# Shaping an antibody to the helix-turn-helix domain of YieP

An arginine on a loop between two strands marks this site on the GntR-type helix-turn-helix domain of YieP, an uncharacterized transcriptional regulator from Escherichia coli. The binder is an antibody Fv, and both its VH and VL chains reach that arginine. Every structure and binding effect here is computed rather than measured.

Target sequence: KNLSYVLAEKLAQRILKGEYEPGTILPGEIELGEQFGVSRTAVREAVKTLTAKGMVLPRPRIGTRVMPQ

Starting design: VH: EVQLVESGGGLVQPGRSLTLSCGASGFTFSKYDMHWVRQAPGKGLEWVSGIDPSIGFSGYADSVKGRFIISRDNAKNSLYLHMRSLTAEDTALYYCAKDKSIDPFKNEGLDYWGQGTLVTVSS VL: QSVLTQPPSVSAAPGQKVAISCSGSTSNIEDGYVSWYQQFPGTAPKLLLYDDDKRPSGIPDRFSGSKSGTSATLGITGLQTGDEAVYFCSTDLKLSTGSLFGGGTKLTVL

The predicted pose of the binder on its target:
């Protein structure tokens, strides 16, 4: 499947497993791209998907907050 | 017209605490992320901290993380910076700044700044 | 640490043009969004450009921005003595914490 979909699933699993705790900040766009070997466009699309699912809340300059499930 | 007015700066000894305030008017304060940016005398600008308008989600520069706490009171149109364990490296003019955009996927800069409040950390 | 490099100063005569550079990296300039701020002595910074090349309302079109690779440029044409100020570049990364600022460039209009 496309890389943004795969990344969104992996991040969702980390959130659900508690590897990213609610209230904490996700790694930034560059760090996520490096960790998962994907473009920054793919990271942005993955984060948009998680935002639409209510799993994260991005705020420019502040970070992307992990939401409680 | 948008106005941001900082207060609470002063001379403090290293290791002490200080709380800065920023009063906002001329816009719907509760809709916008707000930030603190500082400028050491004769130096450049450093982003310090920011806070979202609704749930108090906040971020911090590494240089202040664990020592500074940003907060806001939307009912009073006020932004705060609670600074602990101050060092001489924290000496700066502290600006309150408004984020330009409410869209979480746009980066449009900081469109309004206050005049700043001076914090001097010295023995 | 700071990774945005600006020349400490530039100068030009009234009516001329000047370019102020901001050098960084792939991770901050190429992959980020560049803003420029103007600061007169004793005053707060003012947003001059955002999103690489966009002007807020009230900023005349003789101020322009561009970005190529890991470098960004603020262009000012028709220089006026009132343009004498310090100019800071800044970058924002999407989905990242903070803004990064350059050290500032002092423009002198002679």
């Amino acid at each position: 499947k496309n890389l943004s979909y795969v990344l969104a699933e992996k991040l969702a699993q980390r959130i659900l497993k508690g590897e990213y705790e609610p209230g904490t900040i996700l790694p930034g766009e560059i760090e996520l791209g490096e960790q998962f070997g994907v473009s920054r466009t793919a990271v942005r699309e993955a984060v948009k998907t998680l935002t639409a699912k209510g799993m994260v809340l991005p705020r420019p300059r502040i970070g992307t907050r992990v939401m409680p499930q | 017209e948008v106005q941001l007015v900082e207060s609470g700066g002063g001379l403090v000894q290293p290791g002490r605490s200080l709380t800065l305030s920023c009063g906002a008017s001329g816009f719907t304060f509760s809709k916008y992320d707000m930030h603190w940016v500082r400028q050491a005398p004769g130096k450049g600008l450093e982003w310090v901290s920011g806070i979202d308008p609704s749930i108090g989600f906040s971020g911090y520069a590494d240089s202040v993380k664990g020592r500074f706490i940003i907060s806001r009171d939307n009912a009073k149109n006020s932004l705060y910076l609670h600074m602990r364990s101050l060092t001489a490296e924290d000496t700066a003019l502290y600006y309150c700044a408004k984020d330009k955009s409410i869209d979480p996927f746009k980066n449009e800069g900081l469109d309004y700044w206050g005049q700043g409040t001076l914090v001097t950390v010295s023995s | 640490q700071s990774v945005l490099t600006q020349p400490p100063s530039v100068s030009a005569a009234p009516g001329q043009k000047v370019a102020i550079s901001c050098s960084g990296s792939t991770s901050n300039i190429e992959d980020g969004y560049v803003s420029w701020y103007q600061q007169f002595p004793g005053t707060a910074p003012k947003l001059l450009l955002y999103d690489d090349d966009k002007r807020p309302s009230g900023i005349p079109d003789r101020f322009s921005g561009s970005k190529s690779g890991t470098s960004a440029t603020l262009g000012i044409t028709g220089l006026q003595t009132g343009d004498e100020a310090v100019y800071f570049c800044s970058t924002d990364l999407k989905l990242s914490t903070g803004s990064l600022f350059g050290g500032g460039t002092k423009l002198t209009v002679l």

Numbering runs sequentially along each chain. Binder residues carry a VH or VL label, and all others belong to the target.

The arginine is Arg61, which initially forms salt bridges with VH Asp99 and VL Asp92. Each design is made from the baseline, the best sequence so far, and compared with it. Substitutions carry forward only when their design becomes the new baseline.

## CDR-H2 and CDR-L3 around the arginine loop

The first design combines VH S58A, VL T97V and VL S99D. VH Ser58 grazes Ile62, VL Thr97 rests on Ile62 and hydrogen-bonds to its backbone, and VL Ser99 hydrogen-bonds to Arg61. Should the binder carry all three, its predicted affinity rises, making this the new baseline.

VL Asp99 now forms a salt bridge with Arg61, while VH Ala58 and VL Val97 make only glancing contact. Turning a neutral hydrogen bond into a charge pair plausibly helps, although no substitution is tested alone.

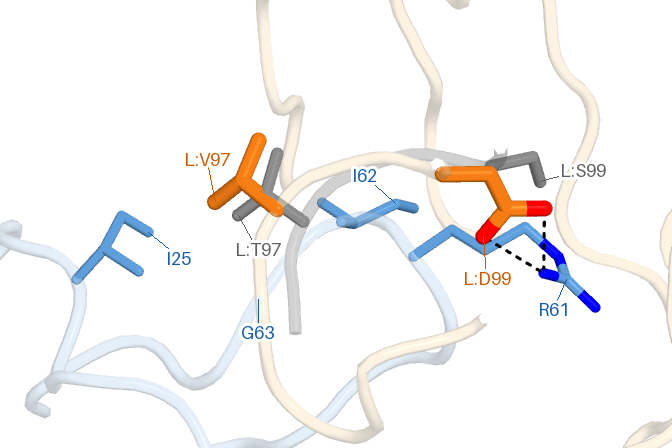
VL T97V and VL S99D near target Ile25, Arg61, Ile62 and Gly63, with old side chains gray, new ones orange and target residues blue. Only one of the repeated predictions is pictured each time, with dashes for its possible hydrogen bonds; the text goes by what most predictions agree on, which may be fewer bonds.

Next come VH I51Y and VL L95K. VH Ile51 brushes Ile62, and VL Leu95 lies against Gly28, Glu29 and Val47. This variant's predicted affinity is far lower than the baseline's. It has no reliable modelled placement, so the cause is uncertain: lysine may be costly to bury beside Val47, or tyrosine may disturb CDR-H2.

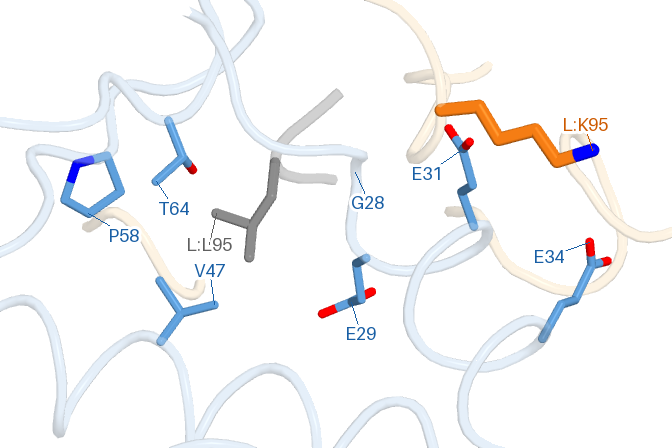
VL L95K laid onto the earlier design's pose, near target Gly28, Glu29, Val47 and Pro58.

## The VL side of the interface

VL D31K reverses a charge in CDR-L1, where the aspartate contacts Ile30 and makes a backbone hydrogen bond with Arg40. With it in place, modelled binding is stronger, and the design becomes the baseline. The lysine keeps both contacts and adds a salt bridge to Glu34, which suggests that a long, positive side chain suits this acidic spot.

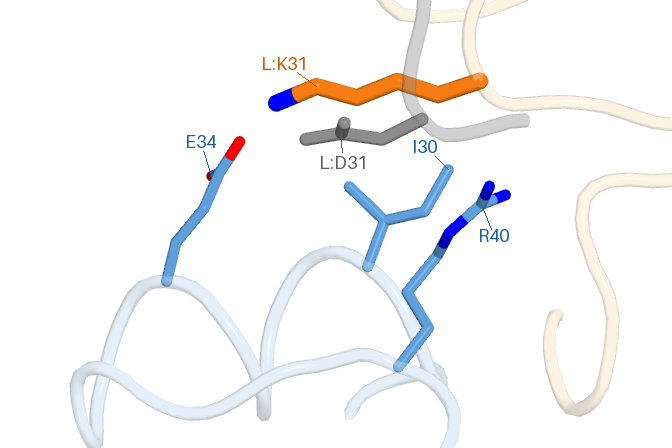
VL D31K beside target Ile30, Glu34 and Arg40.

VL V97Y replaces a CDR-L3 valine that, in the current baseline, leans on Ile25. The computed result is much weaker binding. The tyrosine only skims Arg61, and new contacts elsewhere, including VL Tyr33 against Arg40, do not compensate. The ring probably cannot fit where the smaller threonine and valine do.

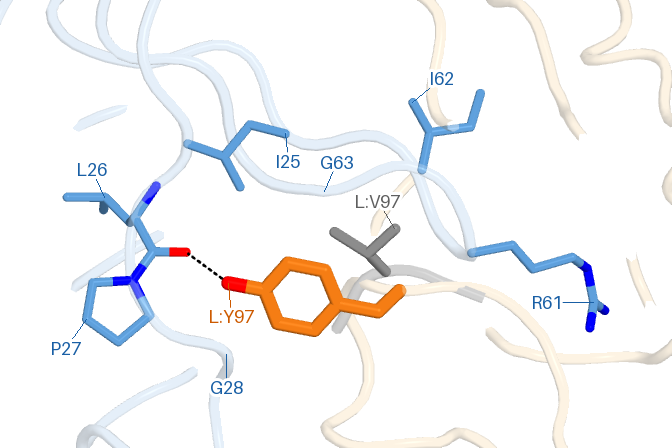
VL V97Y with target Ile25, Arg61, Ile62 and their neighbours.

VL G32L adds a side chain to a CDR-L1 glycine just within reach of Arg40. Should the binder carry it, affinity is expected to fall sharply. No dependable complex emerges. Glycine takes little room and permits unusual backbone angles, and the loop may need either property.

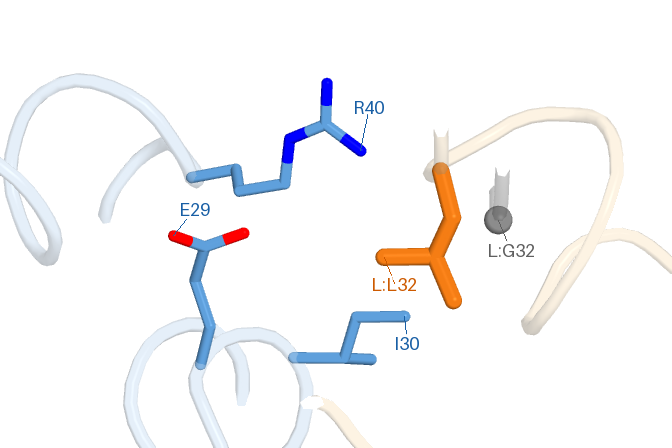
VL G32L near target Glu29, Ile30 and Arg40.

## Around Arg59, Arg61 and Ile62

VH D52T is paired with VL G98L. VH Asp52 sits against Arg59, while VL Gly98 shares a backbone-to-backbone hydrogen bond with Arg61. Against the baseline, this variant's computed affinity is far lower, and its position on the target is unresolved. Removing an acid beside Arg59 or crowding the backbone contact could each be responsible.

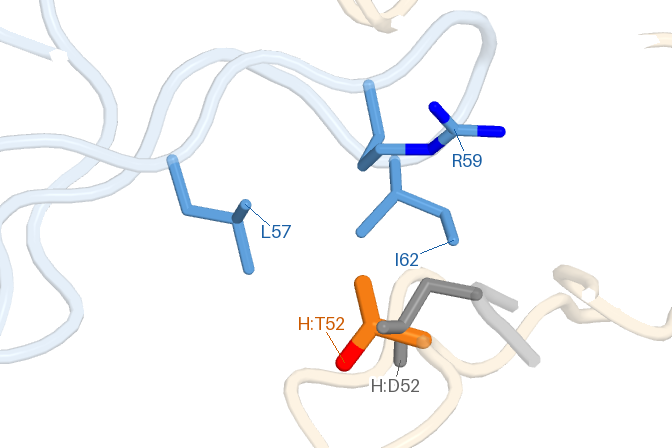
VH D52T beside target Leu57, Arg59 and Ile62.

VH D99Y exchanges the CDR-H3 aspartate that touches Pro60 and forms a salt bridge with Arg61. With tyrosine in place, predicted binding is weaker than the baseline's. The ring lies against both residues, but the salt bridge disappears, as does the contact of VH Leu110 with Arg61. Aromatic packing seems an incomplete replacement for negative charge.

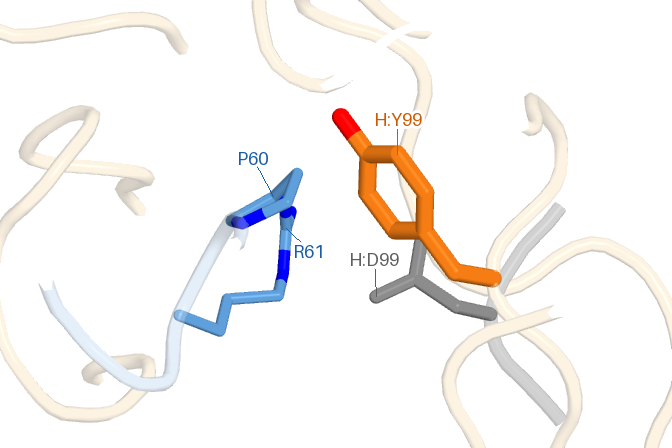
VH D99Y with target Pro60 and Arg61.

VL G32D and VL V97I alter the glycine near Arg40 and the valine on Ile25. The calculation gives much weaker binding, with no trustworthy arrangement of the partners. Since leucine alone at VL position 32 is also unfavorable, losing the glycine is a reasonable suspect, though the larger isoleucine may contribute.

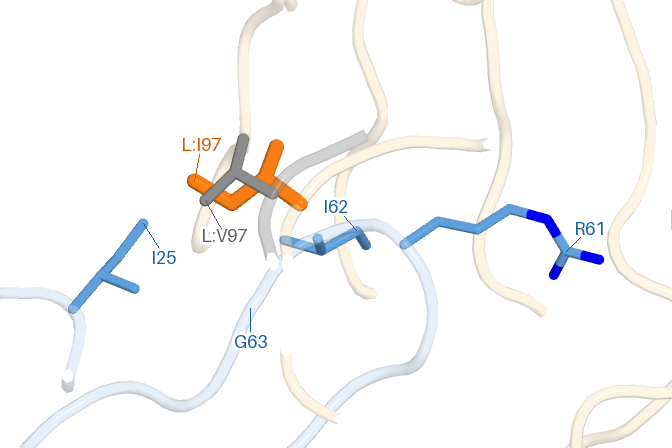
VL V97I near target Ile25, Arg61, Ile62 and Gly63.

VL G98P changes only the glycine whose backbone bonds to that of Arg61. Should the binder carry this proline, its predicted affinity drops steeply. The proline makes no lasting target contact, and VH Asp33 and VH Asp99 both lose touch with Pro60. Proline lacks an amide hydrogen and restricts the backbone. Together with the earlier leucine design, this suggests that the close approach to Arg61 depends on glycine.

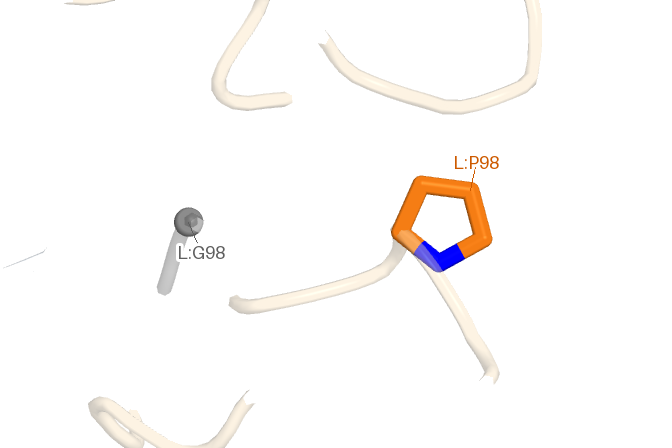
VL G98P with the old binder laid onto the new pose and no target residue close enough to be drawn.

VH G50I and VH F57V both lie in CDR-H2. VH Gly50 scarcely meets Ile62, whereas VH Phe57 spreads over Ile25, Arg59 and the stretch from Ile62 to Arg65. The variant's modelled affinity is far below the baseline's, and it cannot be placed with confidence. Valine probably covers less surface than the ring, while isoleucine may overfill the glycine's space.

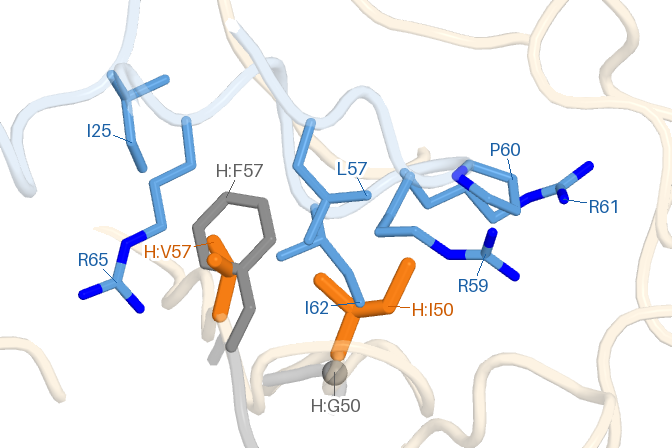
VH F57V and VH G50I laid onto the earlier design's pose, near target Ile25, Arg59, Ile62 and Arg65.

VH E108N neutralizes a CDR-H3 glutamate at the fringe of Arg61. With it in place, predicted binding is about the same, and the baseline stands. The asparagine makes a backbone hydrogen bond with Arg61, and VH Asn107 gains a hydrogen bond to Arg44. The contacts do not explain why these additions bring no net gain.

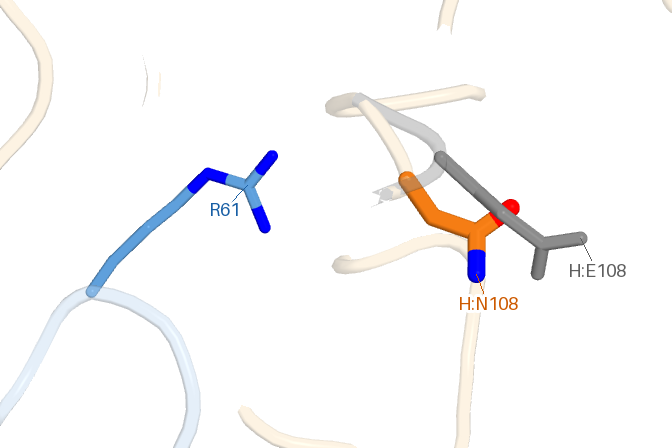
VH E108N beside target Arg61.

VH A58L comes with VL D92N. VH Ala58 lightly touches Ile62, and VL Asp92 pairs its charge with Arg61. Computed binding is much weaker, and the geometry of the complex is uncertain. Asparagine resembles aspartate in shape but cannot form a salt bridge, a likely cost that cannot be separated from the leucine's added bulk.

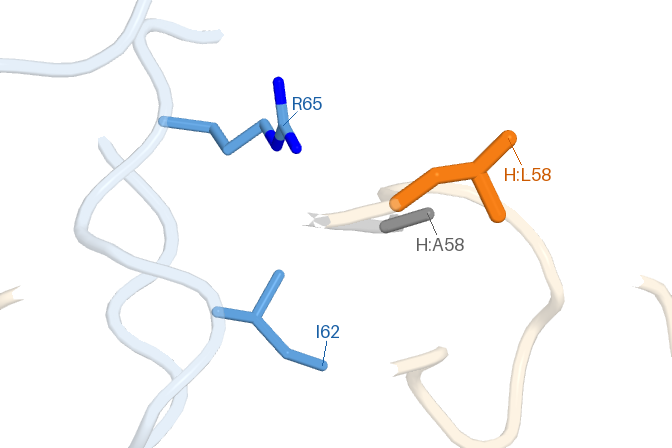
VH A58L near target Ile62 and Arg65.

VH D52L puts a hydrophobic residue in place of the aspartate against Arg59. Should the binder carry it, expected affinity falls a long way. The leucine contacts Arg59 and Ile62, but VH Asp33 loses Pro60, VH Ile55 loses Leu57 and VH Phe57 loses Ile25. Like the earlier threonine, leucine removes a negative charge beside an arginine, and it also appears to unsettle its neighbours.

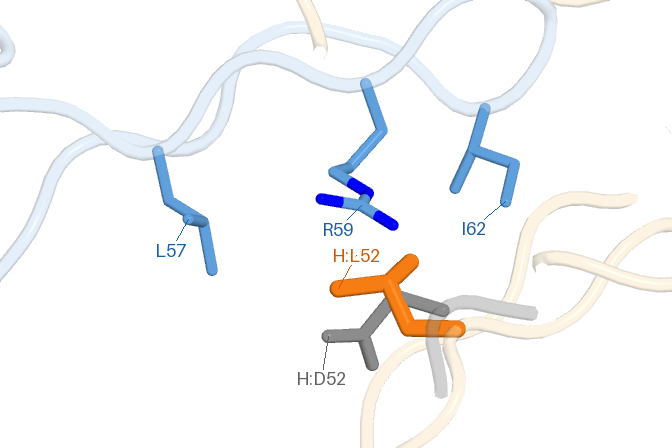
VH D52L with target Leu57, Arg59 and Ile62.

## From the strands to the helices

VH I55Y and VH D99E change the isoleucine resting on Leu57 and the aspartate that touches Pro60 and pairs with Arg61. This variant's predicted affinity is higher, so it becomes the baseline.

VH Tyr55 spans Leu57 and Met67, and VH Glu99 preserves the aspartate's contacts. Nearby, VH Trp47 reaches Arg61 and VH Pro53 reaches Arg59, while VH Phe57 trades Ile25, Arg59 and Ile62 for Leu57. Broader hydrophobic cover, the longer acid or the overall rearrangement may account for the gain.

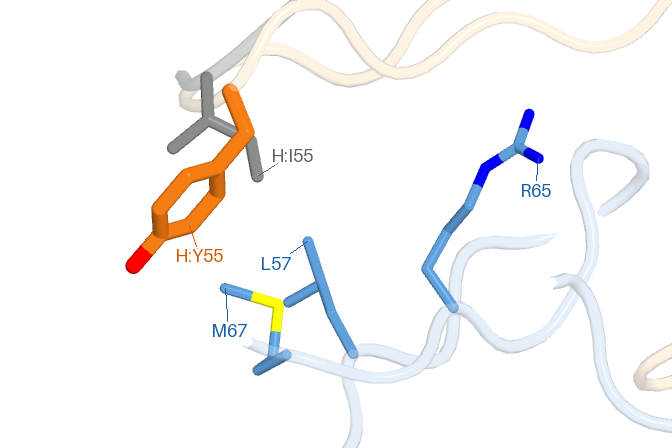
VH I55Y beside target Leu57, Arg65 and Met67.

VL D92E and VL L95F alter CDR-L3, where VL Asp92 forms a salt bridge with Arg61 and VL Leu95 contacts Glu29 and Val47. With both in place, modelled binding is stronger, and the pair joins the baseline.

VL Glu92 retains the salt bridge. VL Phe95 keeps the leucine's contacts and adds Gly28, Val43, Arg44 and Pro58. VL Tyr33 also gains a hydrogen bond to Glu29, while VL Val97 leaves Ile25. The ring plausibly fills the surface by the helices more completely, but its effect is not isolated from the glutamate's.

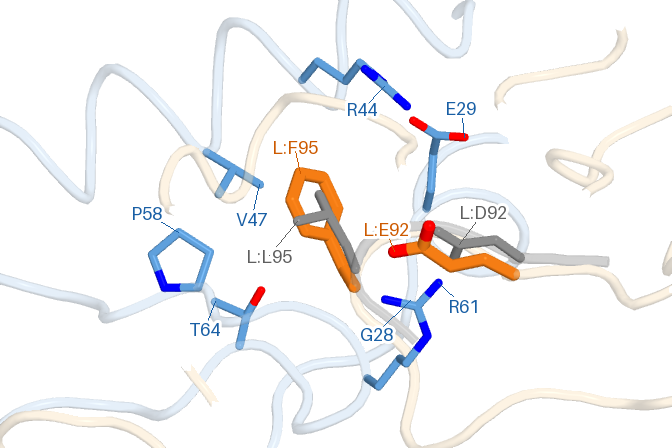
VL L95F and VL D92E with target Gly28, Glu29, Arg44, Val47, Pro58 and Arg61.

VL G32F places a ring at the glycine that grazes Arg40. The computed outcome is much weaker binding. The phenylalanine reaches Ile30, but VL Tyr33 loses its bond to Glu29 and VL Glu92 its salt bridge with Arg61. A side chain here may shift the VL loops, which would also fit the leucine and aspartate designs.

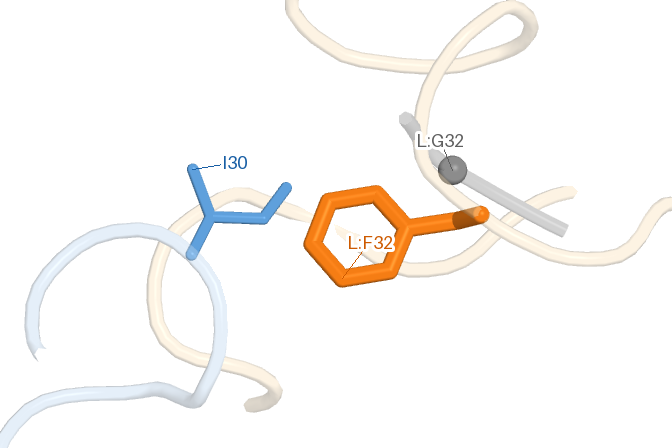
VL G32F beside target Ile30.

## Charged residues facing Arg61 and Glu29

VH E99K is combined with VL E30Q. VH Glu99 touches Pro60 and pairs with Arg61, while VL Glu30 has only marginal contact with Arg40. Should the binder carry both, its predicted affinity falls greatly.

The lysine still meets Pro60, but the salt bridge is gone, and the glutamine finds no stable partner on the target. Repulsion from Arg61 is a likely contributor, consistent with the loss seen when tyrosine alone replaces the acid at VH position 99.

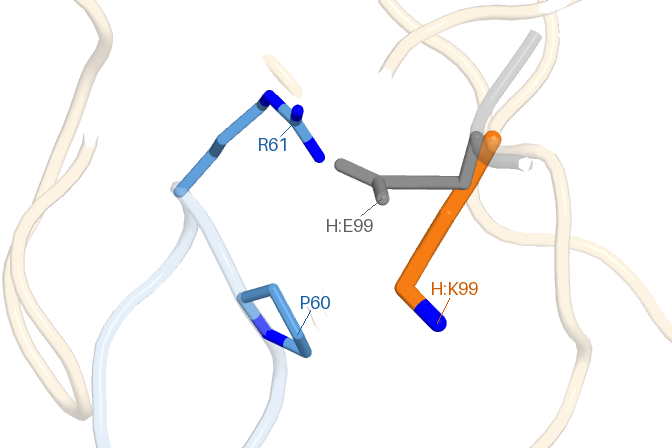
VH E99K near target Pro60 and Arg61.

VL K94Y accompanies VL D99W. VL Lys94 lies against Glu29 and Arg44 and bonds backbone to backbone with Glu29, and VL Asp99 forms a salt bridge with Arg61. The variant's computed affinity is far lower than the baseline's, with no well-defined bound arrangement. Tryptophan removes a charge partner of Arg61, and either ring might crowd the interface.

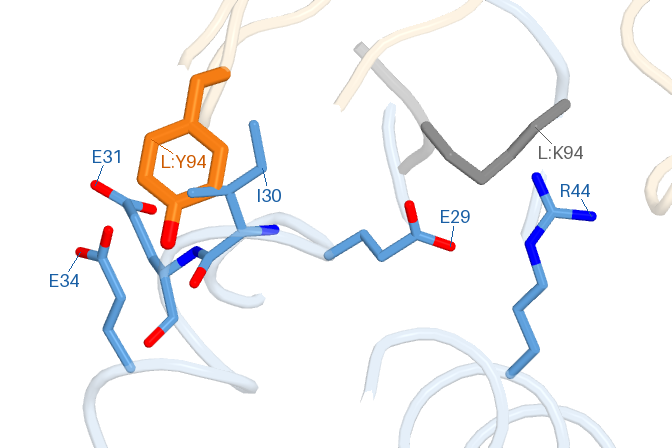
VL K94Y laid onto the earlier design's pose, near target Glu29, Ile30, Glu34 and Arg44.

## The whole interface

The best design overall is the baseline reached with VL D92E and VL L95F. It also carries VH S58A, VH I55Y, VH D99E, VL D31K, VL T97V and VL S99D, and it is predicted to bind far better than the starting design.

Final design: VH: EVQLVESGGGLVQPGRSLTLSCGASGFTFSKYDMHWVRQAPGKGLEWVSGIDPSYGFAGYADSVKGRFIISRDNAKNSLYLHMRSLTAEDTALYYCAKEKSIDPFKNEGLDYWGQGTLVTVSS VL: QSVLTQPPSVSAAPGQKVAISCSGSTSNIEKGYVSWYQQFPGTAPKLLLYDDDKRPSGIPDRFSGSKSGTSATLGITGLQTGDEAVYFCSTELKFSVGDLFGGGTKLTVL

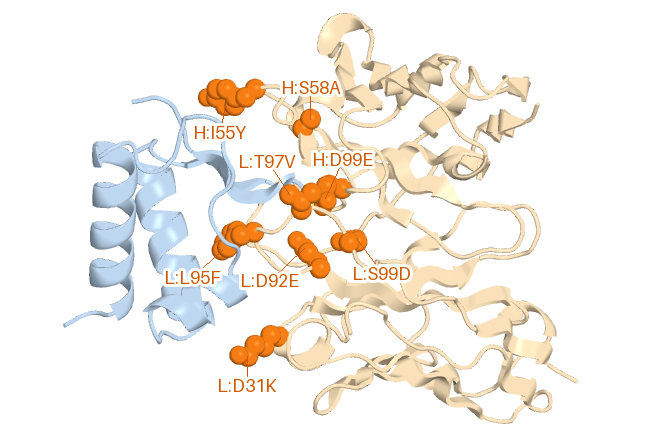
The whole final complex, with the target pale blue, the binder pale orange and side chains that differ from the start shown as orange spheres.

The predictions favor a binder that surrounds Arg61 with acids, here VH Glu99, VL Glu92 and VL Asp99, and that meets Arg59 with VH Asp33 and VH Asp52. Charge preferences are local, however. Lysine is favored over aspartate at VL position 31, near Glu34, although that salt bridge does not persist in the final model.

The favored designs also put aromatic rings on the target's hydrophobic surfaces: VH Tyr55 and VH Phe57 over Leu57 and Met67, and VL Phe95 and VH Phe105 by Val47 and Pro58. Support for these rings comes from modelled contacts and combined substitutions, so their individual worth is uncertain.

Elsewhere, the predictions favor small residues, with glycine at VL positions 32 and 98 and a compact side chain such as valine at VL position 97. They argue against adding bulk at those positions, and against neutralizing or reversing the acids that form salt bridges with Arg61.